Variants of a nanobody against a monooxygenase reductase component

The target is the reductase component of 4-nitrophenol 4-monooxygenase/4-nitrocatechol 2-monooxygenase from Actinomycetes.

Target sequence: MTATPGLGNPQLASPDLLRSVFRQHAAGVAVITAQGCRPVGFTATSLTSVSAEPPVISFGVGLGSSSWPVLAESEHVGVHILGEHQQELAATFARSGAERFGAPTRWYEGPHGVPVLEGVLAWLVCRVVARVPAGDHRIVLAEAVVGDPSGAGRPLLYHQGRFNALRD

Starting nanobody, numbered sequentially rather than by antibody convention: EVQLLESGGGEVQPGGSLRLSCAASGFTSDWLLQSWYRQAPGKQREWVSVILRGGVTHYAESVKGRFTISRDNAKNTLYLQMSSLRAEDTAVYYCAKVPKGEGGRRLNYWGQGTLVTVKP

Predicted starting complex, target first:
Amino acid sequence: MTATPGLGNPQLASPDLLRSVFRQHAAGVAVITAQGCRPVGFTATSLTSVSAEPPVISFGVGLGSSSWPVLAESEHVGVHILGEHQQELAATFARSGAERFGAPTRWYEGPHGVPVLEGVLAWLVCRVVARVPAGDHRIVLAEAVVGDPSGAGRPLLYHQGRFNALRD
Amino acid sequence: EVQLLESGGGEVQPGGSLRLSCAASGFTSDWLLQSWYRQAPGKQREWVSVILRGGVTHYAESVKGRFTISRDNAKNTLYLQMSSLRAEDTAVYYCAKVPKGEGGRRLNYWGQGTLVTVKP
């Protein structure tokens, strides 16, 4: 179905409609980490600041994600705001079957043993407070406990299905 | 080469105190973060406390109010002051540090551990 510029194209809700609508929604790019027997992590564009008092954030995770079995049991997670030059890191943590915590990924065990990625604009270690069912996903609510906001640079963005950066 | 050496462990009565030290050798002395971990017999290693480069400290809930992490940058040494010790604090205590720096992949450096035994 082809739309003429300036005309609407209303559709009934479907997964394809939702994806098409959200291609228009610009998002920051985050990586979520957790420590199981081995570290896990995935790229998220659903990170939201929920509350300041107490400091609560949320993100979605798919039940089919390779990270979900660990996240289902985790008491703490890491949250990382990526900089504009970290597209490869974002791609690595989005790609099925990738060696996410092998070279060249730089990371260390942080507070509560949570994997913390180096070179990010900011990170938080958060305590999980709820995992709320949402279709084929869970919405994870977590309270921030410690972090570092002091990374340098401009954010990595996601818009129209691809990574972008702020314009000069 | 960086090496971490813990000391100060031993046997103590319930309610007692101990101070653990972790001296770093080598030429790396600027740490992004420095941490204590512990491993009780038959259990997984657990995180205890951290001091960040800027001096901010954070503690596991089970030790908050009883343990104090600190450092002496001039001596390149990390400390854990433990007080009001309980039987459940019996464990091997490990020091772990992440250097401040750029380039290459970095992992935490780990010490060999020092045993703390709180008598029943």

Nothing here has been assayed; all structures and effects on binding are computed predictions.

1. The first design is R106K/L107K, in CDR3. Binder R106 pairs with target E118 but lies near the target's own R106, while L107 rests on target W107. The swaps presumably make the binder inferior to the start, which remains the working design. No reliable pose emerges, though lysine may be a poor substitute for leucine against an aromatic ring.

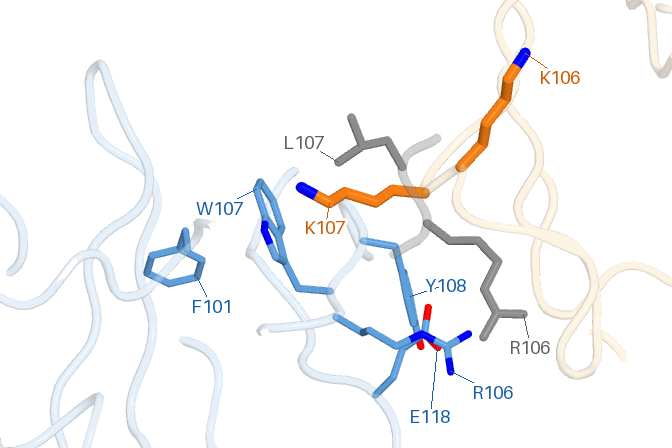
R106K/L107K near target R106, W107 and E118, with old side chains gray, new ones orange and target residues blue. The close-ups each come from a single predicted structure, whose polar contacts are dashed; the text follows the consensus of the predictions, so the two can differ.

2. R105M/N108K replaces CDR3 residues that hydrogen-bond to the target backbone at F101 and E109, respectively. Against the working design, it likely loses heavily on binding. The variant cannot be placed with confidence; losing either bond could be responsible.

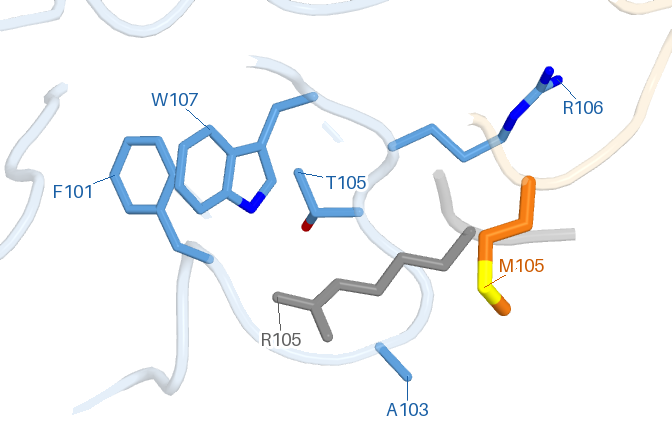
R105M, laid onto the earlier design's pose, near target F101, A103 and R106.

3. V50M lengthens a CDR2 side chain that sits on target P111. Its predicted binding is judged far worse. The pose is uncertain, but there may be room here only for something compact.

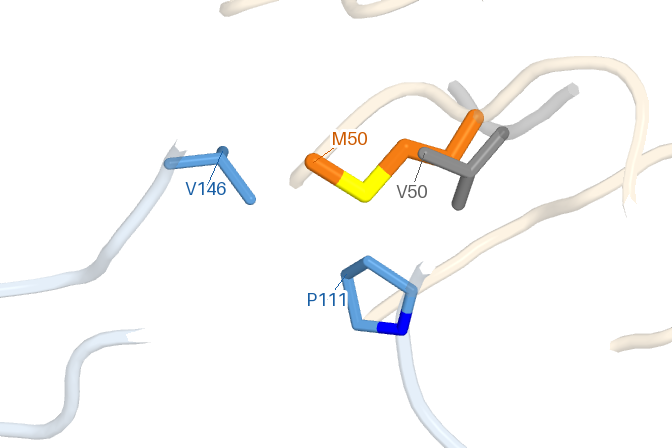
V50M beside target P111 and V146.

4. W47F trims a framework aromatic lying against target P111 and H112. The swap presumably makes the binder far superior, and this becomes the working design. F47 keeps both contacts, and binder Y37 gains hydrogen bonds to the backbone of target G110 and G113. In this setting, the smaller ring may let the framework settle more snugly.

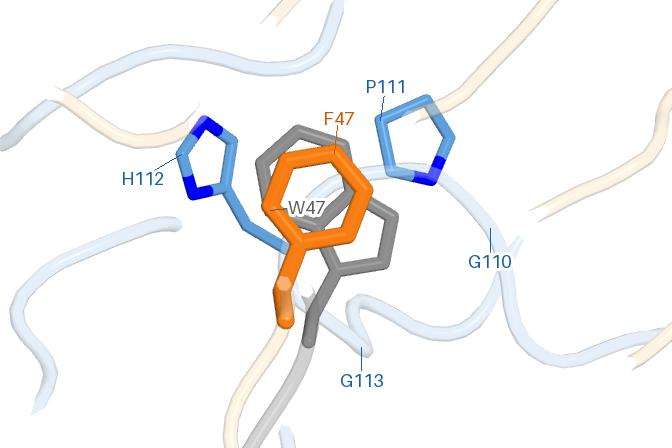
W47F with target G110, P111, H112 and G113.

5. V98N puts an amide in place of a CDR3 valine that contacts target Y108. It likely loses to the working design by a wide margin. There is no dependable pose, but the tyrosine ring probably prefers a nonpolar neighbour, which costs less to strip of water.

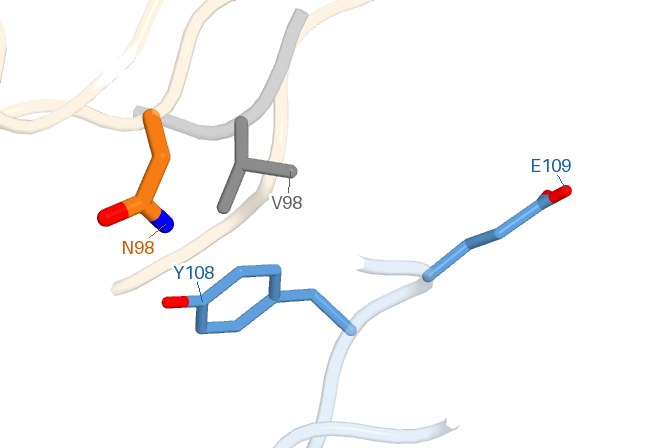
V98N beside target Y108 and E109.

6. R105Y changes a CDR3 arginine that now only grazes target A103 and R106. Modelled binding is judged better, and the swap is kept. Y105 lies across target A103, P104 and T105 and forms a main-chain hydrogen bond with W107. Binder L52 gains contact with target W123, and binder L107 with target W107 and Y108, suggesting a better-seated interface overall.

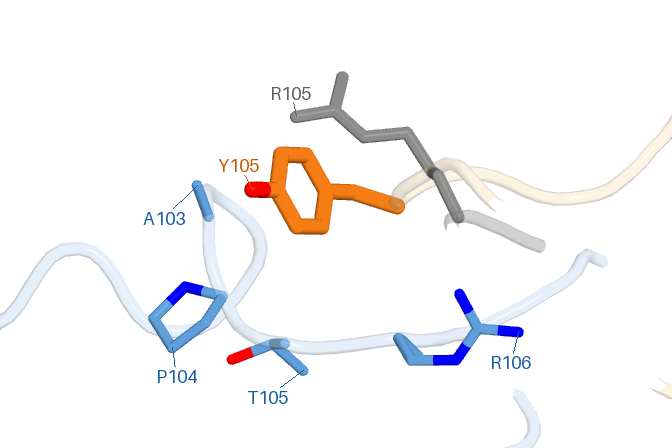
R105Y near target A103, P104 and T105, with the old binder laid onto the new pose.

7. L107Y alters a leucine that nestles against target W107, Y108 and E118 and pairs its backbone with that of W107. The result is presumably an inferior binder. Y107 only skims the two aromatics, and binder L52 and N108 lose their packing on target W123 and Y108, respectively. The rigid ring probably fits this spot less well than leucine.

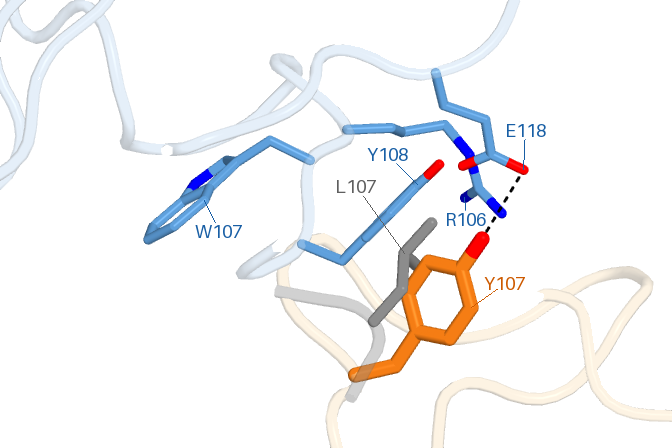
L107Y among target W107, Y108 and E118.

8. G103W/G104F enlarges two CDR3 glycines: G103 brushes target R106, and G104 hydrogen-bonds to it through the backbone. This design likely loses badly on binding. Neither ring makes much contact, and the backbone bonds from binder positions 102 and 104 to that arginine disappear. The loop may need glycine's flexibility at one or both sites.

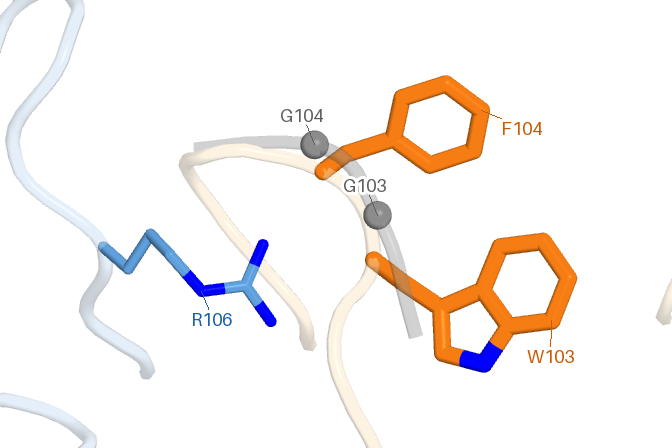
G103W/G104F beside target R106.

9. G104D changes only the glycine whose backbone bonds to target R106. Predicted binding is judged far worse. Despite its opposite charge, D104 hardly meets the arginine, whose hydrogen bonds shift from binder positions 102 and 104 to G101 and G103. Binder L52 also leaves target W123. Loop shape seems to matter more here than charge.

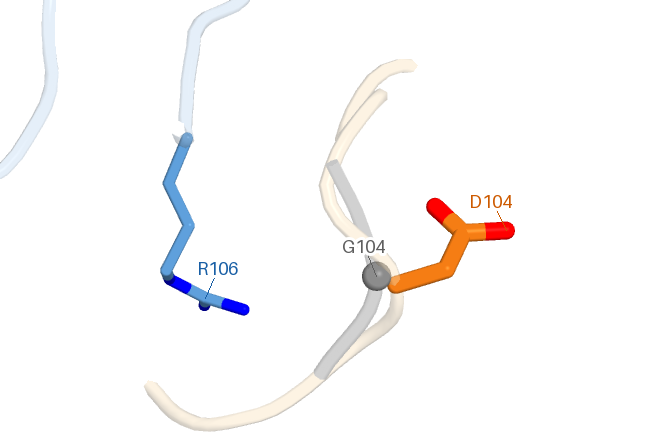
G104D beside target R106.

10. Y105R/R106S removes the tyrosine covering target A103 to T105, along with an arginine that now lies on target W107 and forms a salt bridge with E109. The pair presumably makes the binder inferior. R105 finds no stable partner, S106 scarcely reaches target W107, and binder L107 loses both its packing and its backbone bond there. Either swap could be loosening this stretch of CDR3.

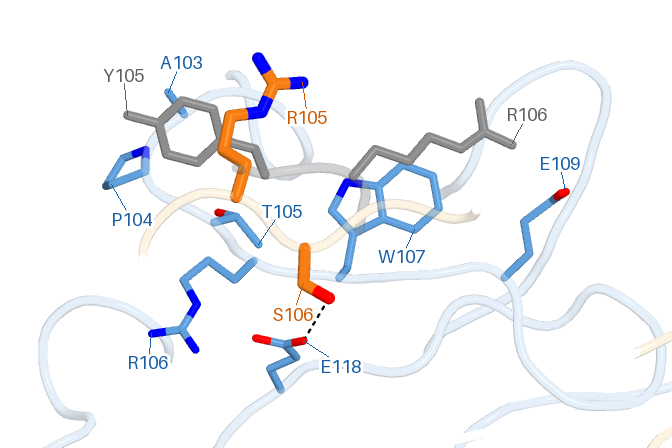
Y105R/R106S near target A103, T105, W107 and E109.

11. F47Q substitutes a polar side chain for the framework ring on target P111 and H112. It likely loses to the working design by a long way. Q47 still touches P111 and bonds to the target backbone at G110 and H112, but binder Y37 trades its bonds to target G110 and G113 for one to E109. The new hydrogen bonds apparently cannot replace an aromatic face.

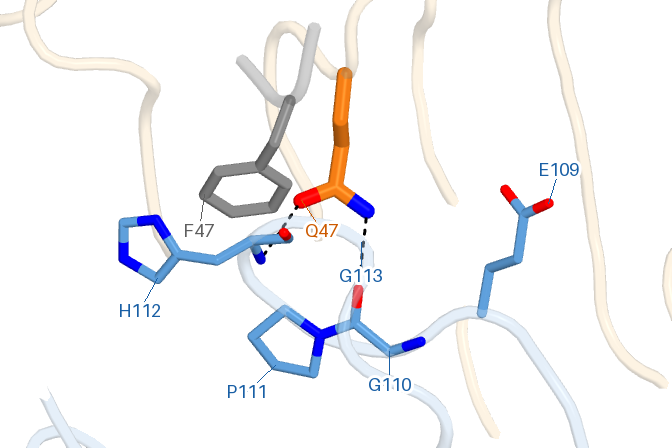
F47Q with target G110, P111 and H112.

12. E102G/Y105S shrinks two CDR3 residues: E102, whose backbone bonds to target R106, and Y105, which covers target A103 to T105. Computed binding is judged better, and both swaps are carried forward. Binder G102 keeps its bond, while S105 retains the main-chain pairing with target W107 and adds bonds to the backbone of F101 and T105. Binder L107 also gains contact with target R106. Serine may anchor the loop while glycine eases its turn, but their contributions cannot be separated.

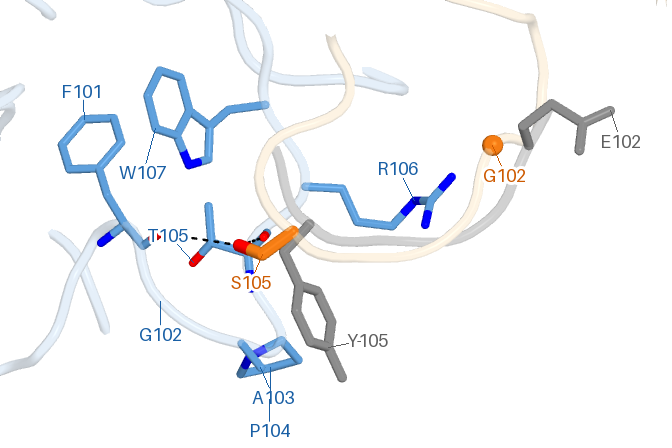
E102G/Y105S near target F101, T105, R106 and W107.

13. F47W restores tryptophan where phenylalanine meets target P111 and H112. This presumably leaves the binder on par with the working design, which keeps F47. W47 touches the same residues, and binder Y37 exchanges its bond to target G110 for one to E109. The contacts do not explain why the earlier gap between these rings vanishes; it may depend on CDR3, which has since changed.

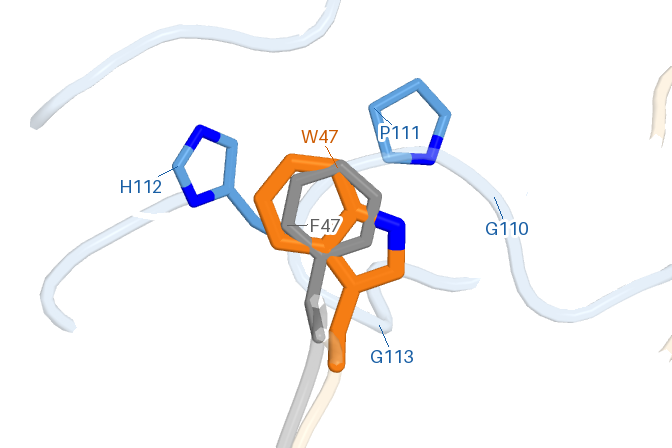
F47W with target G110, P111 and H112.

14. L107F puts a ring where leucine contacts target R106, W107, Y108 and E118. Against the working design, it likely loses on binding. F107 keeps all those partners, while a bond from binder S105 moves from target F101 to A103. The contacts offer little explanation, though both aromatics tried here trail leucine.

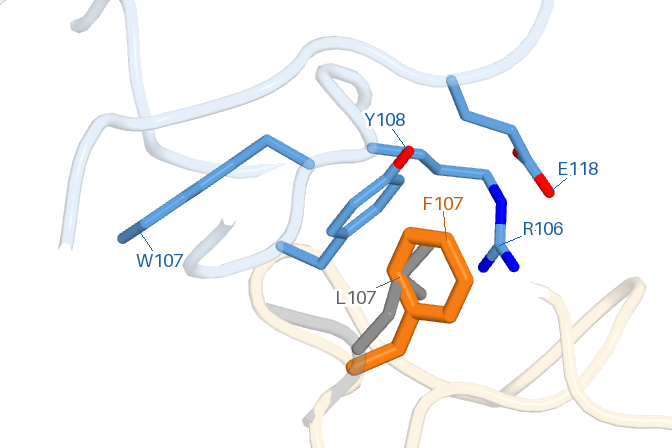
L107F among target R106, W107, Y108 and E118.

15. F47L makes the side chain on target P111 and H112 aliphatic. Its predicted binding is judged far worse. L47 still reaches both, but binder Y37 loses contact with target G113, and binder S105 again shifts from target F101 to A103. Taken with glutamine, this suggests that the site needs a flat ring and that hydrophobicity alone is insufficient.

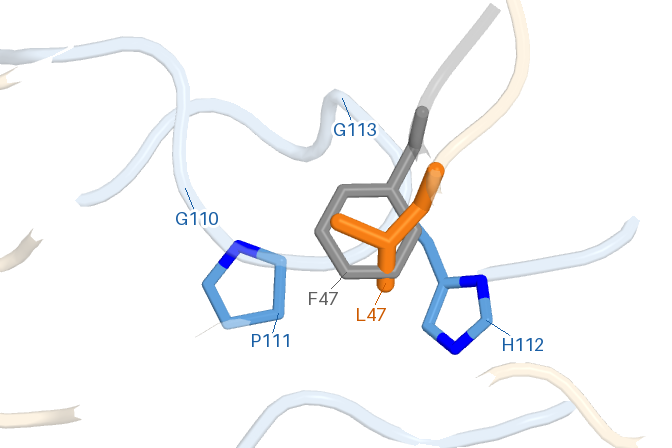
F47L with target P111, H112 and G113.

16. L52F enlarges the CDR2 leucine touching target W123. It likely ties on binding, and the working design keeps L52. F52 additionally reaches target P111 and V146, but binder V50 and H58 lose those respective contacts, so the ring may simply take over its neighbours' work.

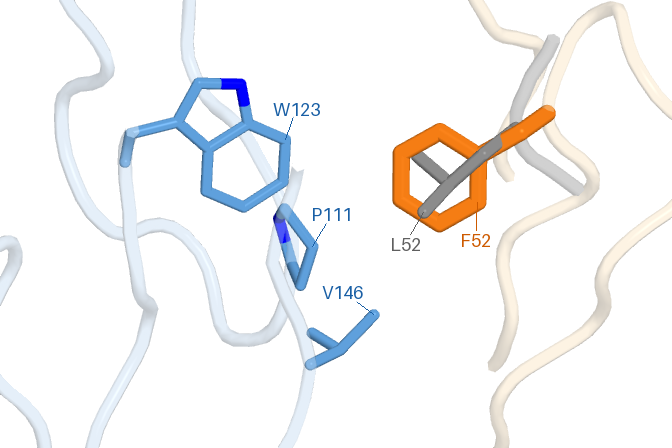
L52F near target P111, W123 and V146.

17. S105G/N108R changes two CDR3 residues bonded to the target backbone: S105 at F101, T105 and W107, and N108 at E109. Modelled binding is judged far worse. G105 only brushes target W107, R108 has no lasting contact, and the salt bridge from binder R45 to target E109 is lost. Short polar side chains probably hold the loop in register, though neither swap is tested alone.

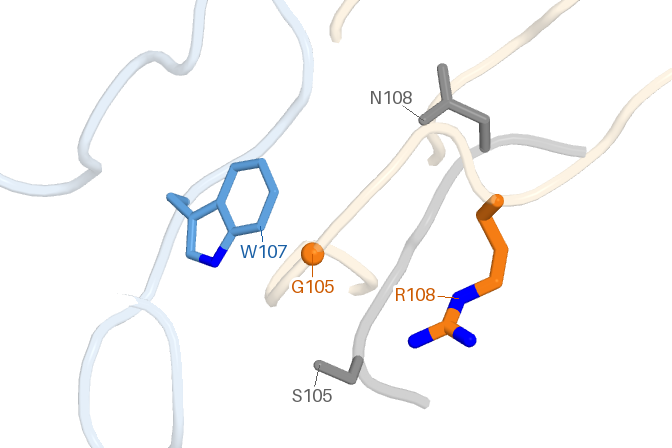
S105G/N108R near target W107, with the old binder laid onto the new pose.

18. S105Y/L107D replaces that same hydrogen-bonding serine and the leucine lying on target R106, W107, Y108 and E118. The swaps presumably make the binder far inferior. Y105 rests on target G102 and A103, while D107 forms a salt bridge with target R106 but sits near negatively charged E118. Since tyrosine is tolerated at 105 in an earlier design, suspicion falls on the aspartate, through repulsion and lost nonpolar packing.

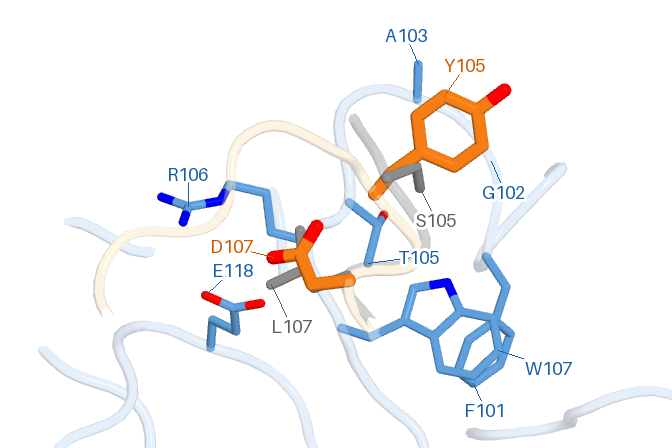
S105Y/L107D near target A103, R106, W107 and E118.

The best overall is design 12, which carries W47F/E102G/R105S relative to the start. It has a confidently modelled interface and is predicted to bind far better than the starting nanobody.

Final sequence: EVQLLESGGGEVQPGGSLRLSCAASGFTSDWLLQSWYRQAPGKQREFVSVILRGGVTHYAESVKGRFTISRDNAKNTLYLQMSSLRAEDTAVYYCAKVPKGGGGSRLNYWGQGTLVTVKP

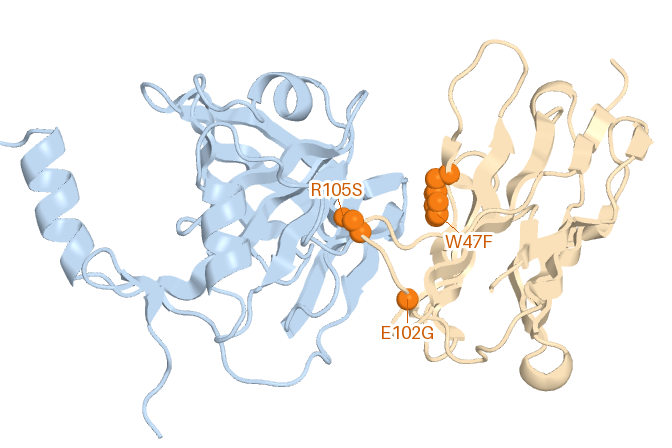
The whole final complex, with the target pale blue, the binder pale orange and side chains that differ from the start as orange spheres.

The predictions favor a binder that holds two adjoining patches of this target. Around target P111 and H112, they favor an aromatic at binder position 47, with phenylalanine matching or beating tryptophan, and a compact valine at 50. Binder Y37 and H58 add hydrogen bonds, although neither is varied, and either leucine or phenylalanine at 52 serves against target W123.

Along target F101 to E109, they favor a CDR3 rich in backbone hydrogen bonds: glycine at 104, serine at 105 together with glycine at 102, and asparagine retained at 108. Nonpolar V98 and L107 cover the target's aromatics, while binder R45 and R106 pair with target E109. The swaps to avoid, by these predictions, are leucine or glutamine at 47, methionine at 50, asparagine at 98, added side chains at 104 and rings at 107. Charged residues at 107 or 108 also look unfavorable, though that evidence comes only from paired swaps.